# Antibody edits against a pyruvate:ferredoxin oxidoreductase delta subunit

The target is the delta subunit of pyruvate:ferredoxin oxidoreductase and related 2-oxoacid:ferredoxin oxidoreductases from Burkholderiales, or possibly one domain of it.

Target sequence: MTAPRKALPVIDPQRCTGCGWCVGVCPPHVLSLQVKAGARFGPKRSVLHDAPGCTGCALCAVRCPFDAIRMVRTAT

Starting antibody Fv, numbered sequentially along each chain: VH: EVQLVESGGGLVQPGGSLRLSCAASGFTLSNLYIHWVRQSPGKGLEWVARIFPKYSNARYADSVKGRFTISADTSKNTAYLQMNSLRAEDTAIYYCSREDFSYGASSFYWGQGTLVTVSS VL: DIQMTQSPILLSASVGDRVTITCRASQDIYDYLAWYQQRTNGSPRLLIYSADTLQSGVPSRFSGSRSGTDFTLTISSLQPEDEADYYCQQLSTRSDTFGAGTKVEIK

Computed backbone of the complex, before any changes:
Amino acid sequence: MTAPRKALPVIDPQRCTGCGWCVGVCPPHVLSLQVKAGARFGPKRSVLHDAPGCTGCALCAVRCPFDAIRMVRTAT
Amino acid sequence: EVQLVESGGGLVQPGGSLRLSCAASGFTLSNLYIHWVRQSPGKGLEWVARIFPKYSNARYADSVKGRFTISADTSKNTAYLQMNSLRAEDTAIYYCSREDFSYGASSFYWGQGTLVTVSS
Amino acid sequence: DIQMTQSPILLSASVGDRVTITCRASQDIYDYLAWYQQRTNGSPRLLIYSADTLQSGVPSRFSGSRSGTDFTLTISSLQPEDEADYYCQQLSTRSDTFGAGTKVEIK
């Protein structure tokens, strides 16, 4: 039996409004607000910028007011 | 200074309804969670509901789902708890509180509470 | 559903005593636990957040700790004004949950 892999937050860009609540509540600070990859301007969205630092605690998903975050276990 | 003031408590018969208000001052009731928490002698503190007023996102304790509705009017800087089909076990002091992510999603600011008594 | 088992329910101690209150979670809640004080006729007051971080303006005789799913509030030297009810609250799920409370009395 393998140890359970930690779940990582996956942000739905259509639901996320860039409100920043998940960034503020994340204890290891592994989320940030960023423009879409490859864009110079535009709305910011929550991005997991430090996946190794994530503890899998799910507080970001639990507290997201838009239900924009799902916790997904990574594949091997 | 931040203040939360609850009102609308009172005596009501089982099956009745009440609407509680939580008037906020010193901050804008919008981009943050507001909670209702109740306290009774038999159960101590019990979380009831929360809302994110800017987007009207709400969550409820199982004990009140389908009977209670949390809402907010950002133009009046006020949150509400509509309580329907009241039962004796809903008798409690009802507090509103402000969640602060700077405090690990805990509540630093609390109102003074409003008493709801459900009795024949 | 997370169960928060708080003990003891009643604690009677003398001024100057070291007082320990425990909350045990039925599952991992990481550090997402707060401690509140409530004096007679008062509203809850935040003492400790994130399991062990002392809230500004709270006396340094209060401290919090975590060992796995066991959380402890300690008052290193009990003062008369510490006579109150104390509650833990878990904050890791969609339904917040409080412990049943501990009444601290001065002998």

All structures and effects of edits described here are computed predictions, not measurements.

## CDR-H2 and the target's P65

Q: In step 1, heavy-chain F52, which rests against target W21 and P65, becomes leucine. Is F52L expected to keep, gain or lose binding?

A: It is likely to gain binding, and becomes the parent on which edits are made. Leucine touches the same residues, but the pose shifts. Heavy-chain Y55 reaches target P65, heavy-chain F101 trades target G24 for L59, and heavy-chain L32 leaves target W21. The smaller side chain may let the binder settle more comfortably.

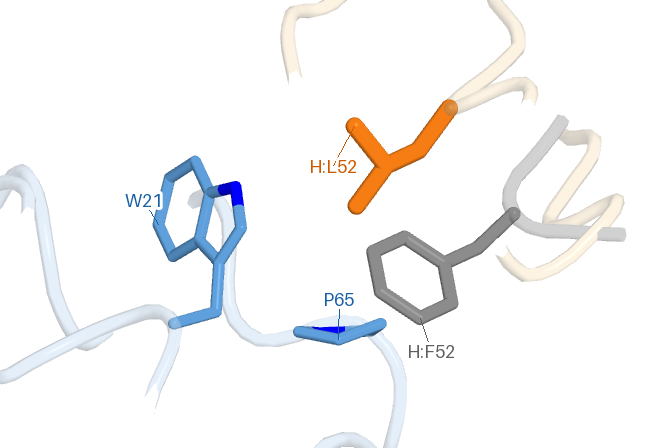
Heavy-chain F52L beside target W21 and P65, with the old side chain gray, the new one orange and target residues blue. Only one of the repeated predictions is pictured each time, with dashes for its possible hydrogen bonds; the text counts only contacts that most of the models share.

Q: Heavy-chain Y55 lies against target C19, P65 and F66. Should I expect Y55F, in step 2, to boost binding?

A: No, expect essentially no change, so the parent stays. Phenylalanine keeps the same contacts, suggesting that the hydroxyl adds little on this nonpolar patch.

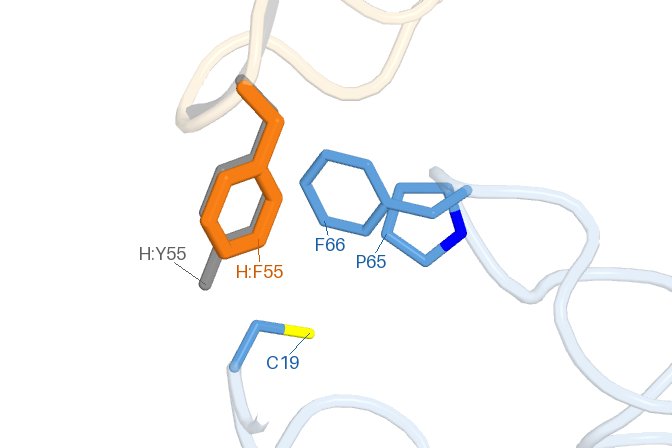
Heavy-chain Y55F with target C19, P65 and F66.

## The CDR-H3 loop

Q: Heavy-chain G104 only grazes target P27. How does G104V, in step 3, affect recognition of the target?

A: Predicted recognition suffers, and the edit is dropped. The variant has no reliable placement on the target. A branched side chain may crowd the interface or prevent a backbone bend that glycine allows.

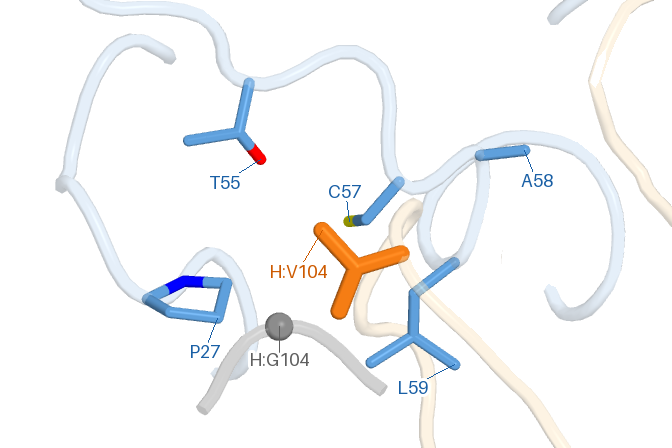
Heavy-chain G104V, laid onto the parent's pose, with target P27, T55, C57, A58 and L59.

Q: Heavy-chain F101 contacts target V25 and L59. What is the expected affinity change for F101W in step 4?

A: An increase is predicted, and this variant becomes the parent. Tryptophan meets the same residues, so the contacts alone do not explain the gain. It may simply fit this greasy helical surface better than phenylalanine.

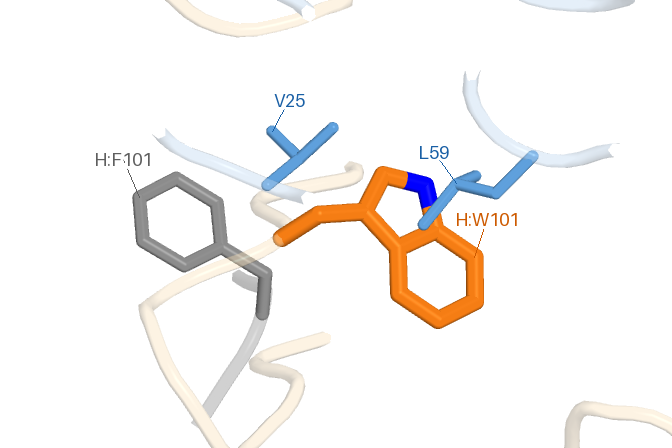
Heavy-chain F101W with target V25 and L59, the old binder laid onto the new pose.

## The target's R63 and the surrounding loops

Q: Light-chain D96 forms a salt bridge with target R63. Is D96S, in step 5, expected to keep, gain or lose binding?

A: It is likely to lose binding and is not kept. Serine makes no lasting contact, and the pose moves. Heavy-chain Y33 and R50 stop pressing against target R63, and light-chain D28 loses its salt bridge to target R73.

New hydrogen bonds join heavy-chain R50 to the target's V62 backbone, heavy-chain S106 to target R63, and light-chain Y30 to the target's G56 backbone. They apparently cannot make up for the missing negative charge.

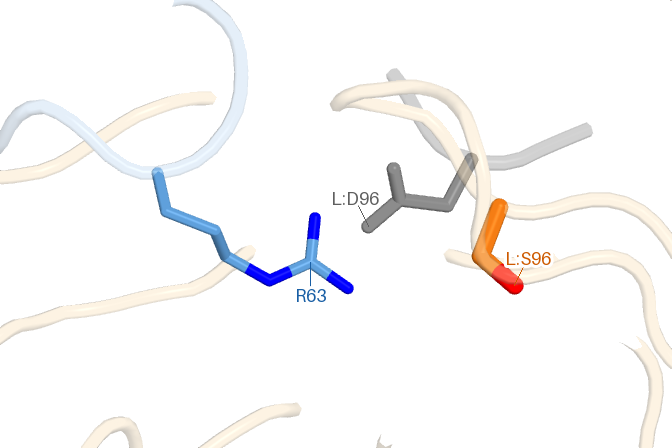
Light-chain D96S with target R63.

Q: Step 6 combines heavy-chain S102Y and Y103F with light-chain Y30I and D96Y. In the parent, heavy-chain S102 brushes target G24, and heavy-chain Y103 touches target H29. Light-chain Y30 lies against target A7, A58 and M71, while light-chain D96 pairs with target R63. Should I expect these edits to boost binding?

A: No, expect a steep decline, and all four are discarded. No dependable bound arrangement emerges. Removing the aspartate is a plausible contributor given step 5, but the edits cannot be separated.

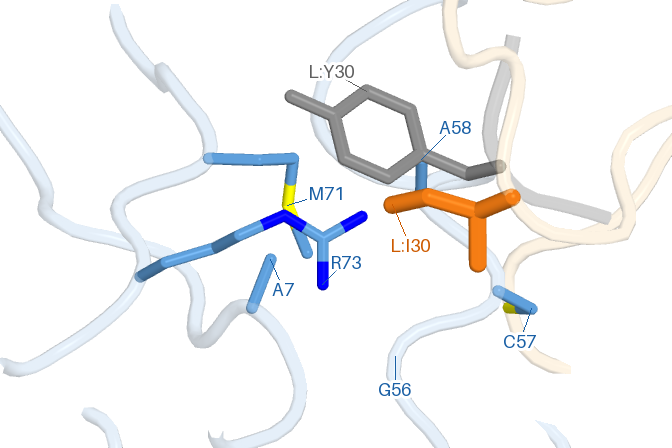
Light-chain Y30I, laid onto the parent's pose, with target A7, G56, C57, A58, M71 and R73.

Q: Heavy-chain Y33 contacts target W21 and R63 and hydrogen-bonds to the R63 backbone. What does Y33I, in step 7, do to recognition?

A: Predicted recognition suffers badly, so tyrosine stays. The variant's position on the target becomes uncertain. Isoleucine has neither a flat ring nor a hydroxyl, and probably cannot replace this combination of packing and hydrogen bonding.

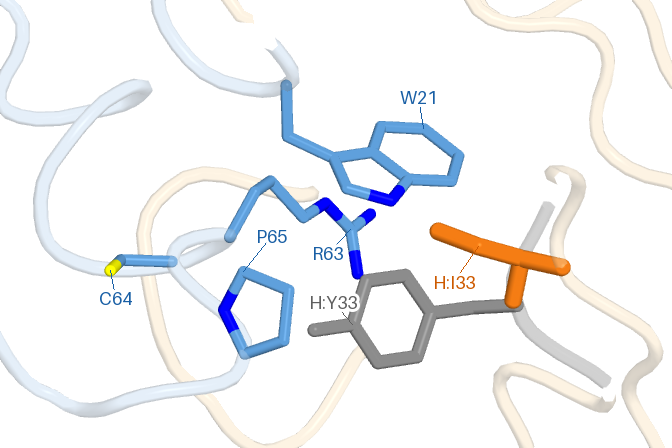
Heavy-chain Y33I with target W21, R63, C64 and P65.

## The nonpolar patches and their edges

Q: Light-chain Y32 sits against target L59 and V62. What is the expected affinity change for Y32L in step 8?

A: A predicted increase, which makes this the new parent. Leucine touches target A58 and V62, while light-chain T93 loses touch with target V62. A more compact nonpolar side chain seems to suit this aliphatic patch better than a tyrosine ring.

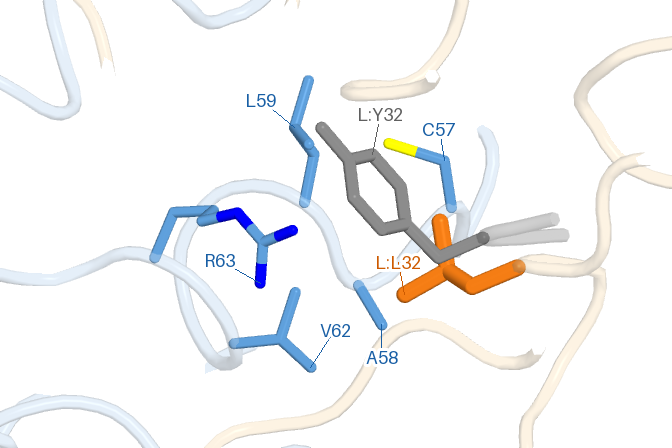
Light-chain Y32L with target C57, A58, L59, V62 and R63.

Q: Step 9 makes four heavy-chain edits: L32Y, Y55F, W101R and F108L. Beforehand, L32 and F108 have no persistent target contact, Y55 covers target C19, P65 and F66, and W101 touches target V25. Is the variant expected to keep, gain or lose binding?

A: It is likely to gain binding, and all four edits pass into the parent. Heavy-chain R101 lies along target W21, G24 and V25 and hydrogen-bonds to the W21 backbone. Elsewhere in the heavy chain, Y32 skims target W21, F55 keeps the old contacts and L108 stays clear of the target. The new hydrogen bond is an attractive explanation, but this step cannot credit any single edit.

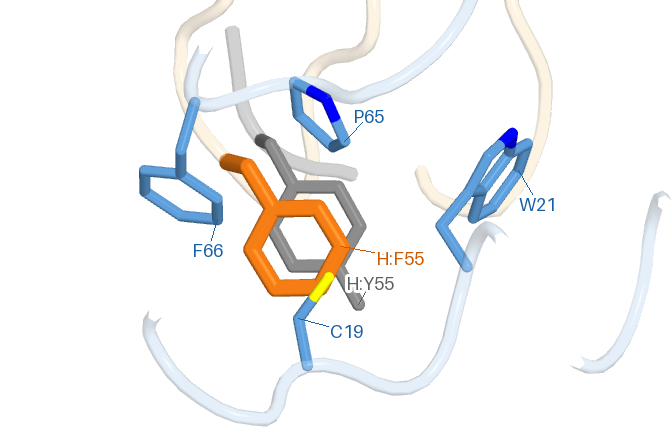
Heavy-chain Y55F with target C19, W21, P65 and F66.

Q: Heavy-chain N57 touches target P65 and hydrogen-bonds to its backbone. Should I expect N57W, in step 10, to boost binding?

A: No, expect a large decline, so the parent stands. Tryptophan still touches target P65 but lacks the hydrogen bond. Target R63 also loses its contact with heavy-chain R50 and its backbone hydrogen bond with light-chain S92. The bulky ring probably both removes a polar anchor and disturbs the nearby fit.

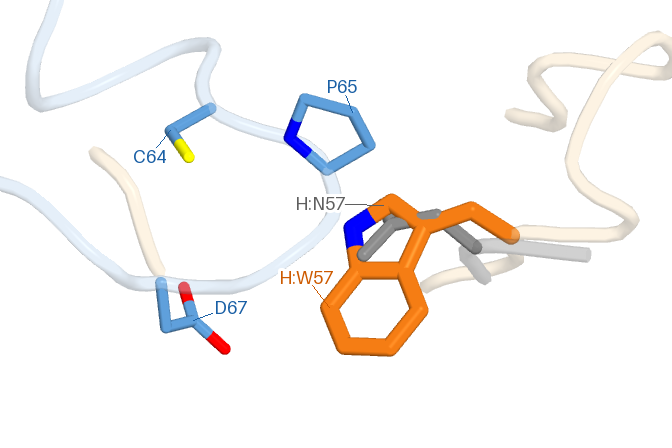
Heavy-chain N57W with target C64, P65 and D67.

Q: Heavy-chain F55 rests on target C19, P65 and F66. How does the reversion F55Y, in step 11, affect recognition?

A: Predicted recognition looks essentially the same, and the parent keeps phenylalanine. The contacts are unchanged. As in step 2, either ring serves, so Y55F is unlikely to explain the gain in step 9.

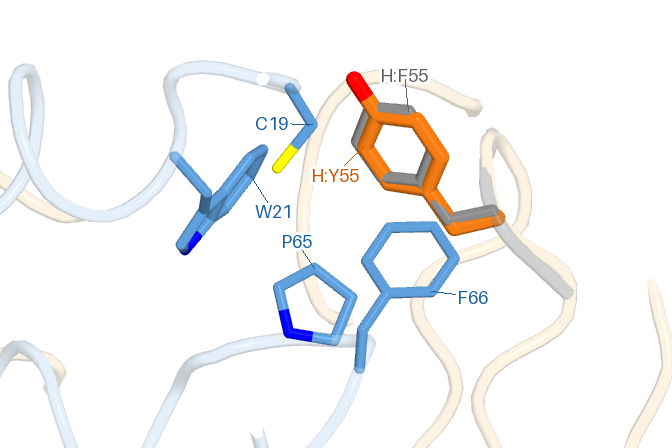
Heavy-chain F55Y with target C19, W21, P65 and F66.

Q: Heavy-chain R101 runs along target W21, G24 and V25, with a hydrogen bond to the W21 backbone. What is the expected affinity change for R101Q in step 12?

A: None to speak of is predicted, and arginine stays. Glutamine reproduces both the packing and the hydrogen bond. The positive charge therefore seems unnecessary, as a neutral, flexible side chain with a donor at its tip does as well.

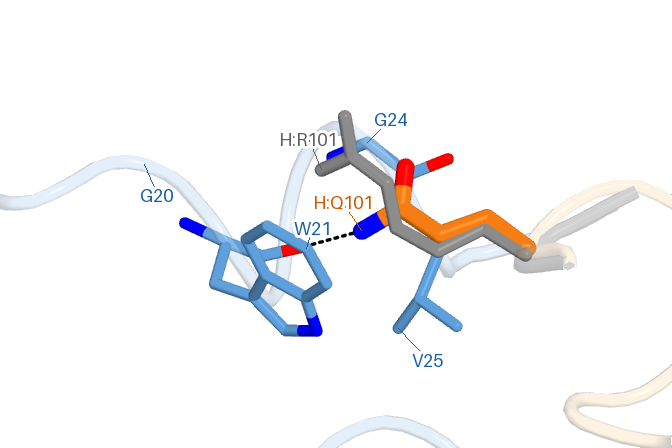
Heavy-chain R101Q with target G20, W21, G24 and V25.

Q: Heavy-chain Y32 makes only glancing contact with target W21. Is Y32F, in step 13, expected to keep, gain or lose binding?

A: It is likely to keep it, leaving the parent unchanged. Phenylalanine touches target W21 just as lightly, so the hydroxyl appears dispensable.

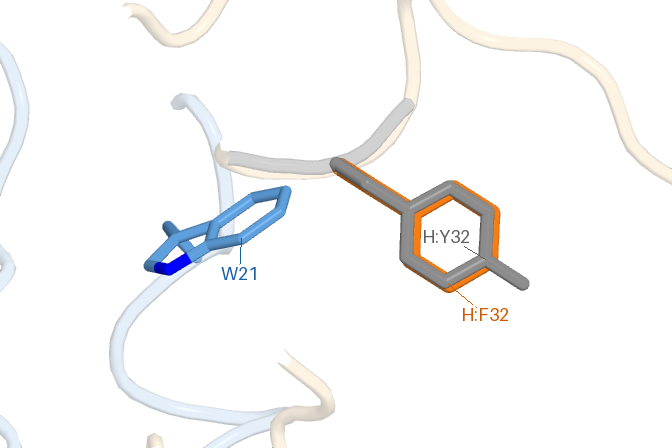
Heavy-chain Y32F with target W21.

Q: In the current parent, light-chain L32 contacts target A58, L59 and V62. Should I expect L32P, in step 14, to boost binding?

A: No, expect about the same binding, so leucine remains. Proline loses target A58 but keeps L59 and V62. Together with step 8, this suggests that a compact nonpolar residue matters more than its exact shape.

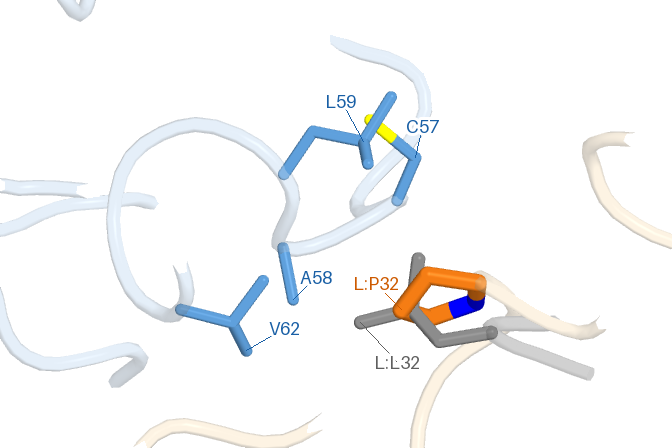
Light-chain L32P with target C57, A58, L59 and V62.

## Heavy-chain charges beside the target's R63

Q: Heavy-chain E99 lies against target R63 and forms a salt bridge with it. What does E99Y, in step 15, do to recognition?

A: Predicted recognition suffers severely, and the edit is set aside. Tyrosine contacts target W21 instead, and light-chain S92 loses its backbone hydrogen bond to target R63. Light-chain R94 gains a salt bridge to target D67, without rescuing the variant. Echoing step 5, the target's arginine appears to need its acidic partner, though added bulk may also hurt.

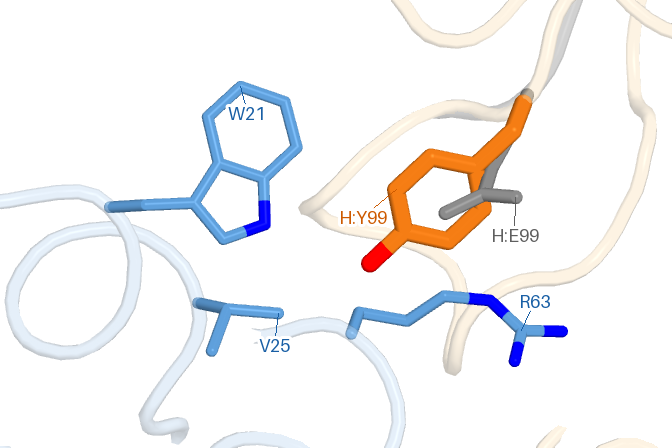
Heavy-chain E99Y with target W21, V25 and R63.

Q: Heavy-chain R50 touches target R63, placing like charges close together. What is the expected affinity change for R50D in step 16?

A: A decrease is predicted, so the parent is retained. Aspartate forms no stable contact with the target, and the backbone hydrogen bond between light-chain S92 and target R63 disappears. The acid is probably too short to reach, whereas the long arginine may help hold target R63 in place despite the repulsion.

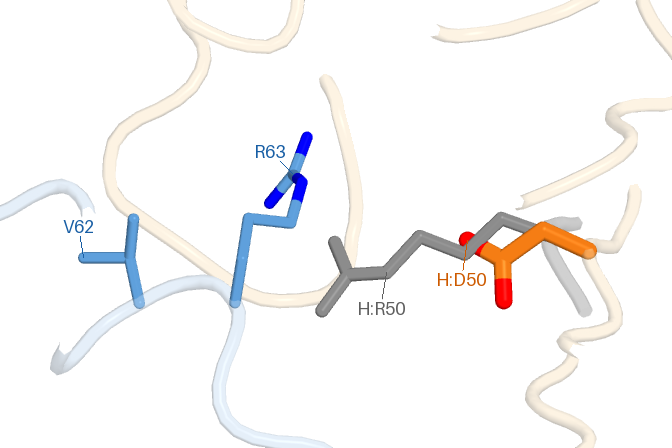
Heavy-chain R50D with target V62 and R63.

## What this target wants from a binder

The best design overall comes from step 9, with a confidently modelled interface and far better predicted binding than the start. It carries heavy-chain L32Y, F52L, Y55F, F101R and F108L, plus light-chain Y32L.

Final sequence: VH: EVQLVESGGGLVQPGGSLRLSCAASGFTLSNYYIHWVRQSPGKGLEWVARILPKFSNARYADSVKGRFTISADTSKNTAYLQMNSLRAEDTAIYYCSREDRSYGASSLYWGQGTLVTVSS VL: DIQMTQSPILLSASVGDRVTITCRASQDIYDLLAWYQQRTNGSPRLLIYSADTLQSGVPSRFSGSRSGTDFTLTISSLQPEDEADYYCQQLSTRSDTFGAGTKVEIK

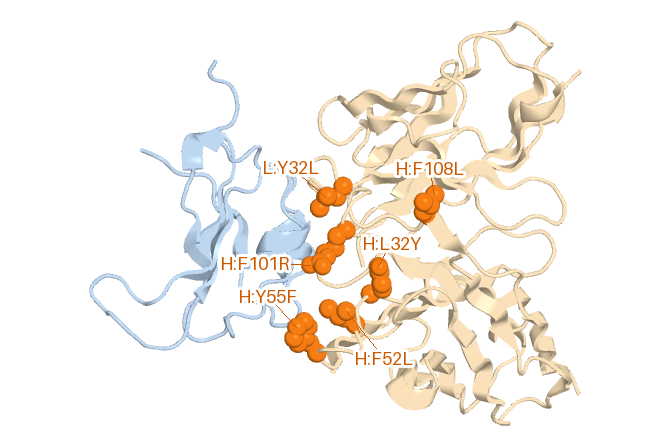
The final complex, with the target pale blue, the binder pale orange and side chains that differ from the start as orange spheres.

The predictions favor an interface centred on target R63, with acids at heavy-chain 99 and light-chain 96, tyrosine at heavy-chain 33 and arginine retained at heavy-chain 50. Around target W21 and P65, they favor heavy-chain leucine at 52, phenylalanine or tyrosine at 55, and a hydrogen-bonding asparagine at 57.

At heavy-chain 101, arginine and glutamine do about equally well against the target's W21–V25 helix. Light-chain 32 suits a compact nonpolar residue facing target L59 and V62. Salt bridges from heavy-chain R59 to target D67 and from light-chain D28 to target R73 are also modelled, though neither binder residue is edited.

The predictions argue against removing either acid beside target R63, replacing the heavy-chain Y33 ring with an aliphatic side chain, adding bulk at heavy-chain 57 or 104, or swapping heavy-chain R50 for a short acid merely to match charges.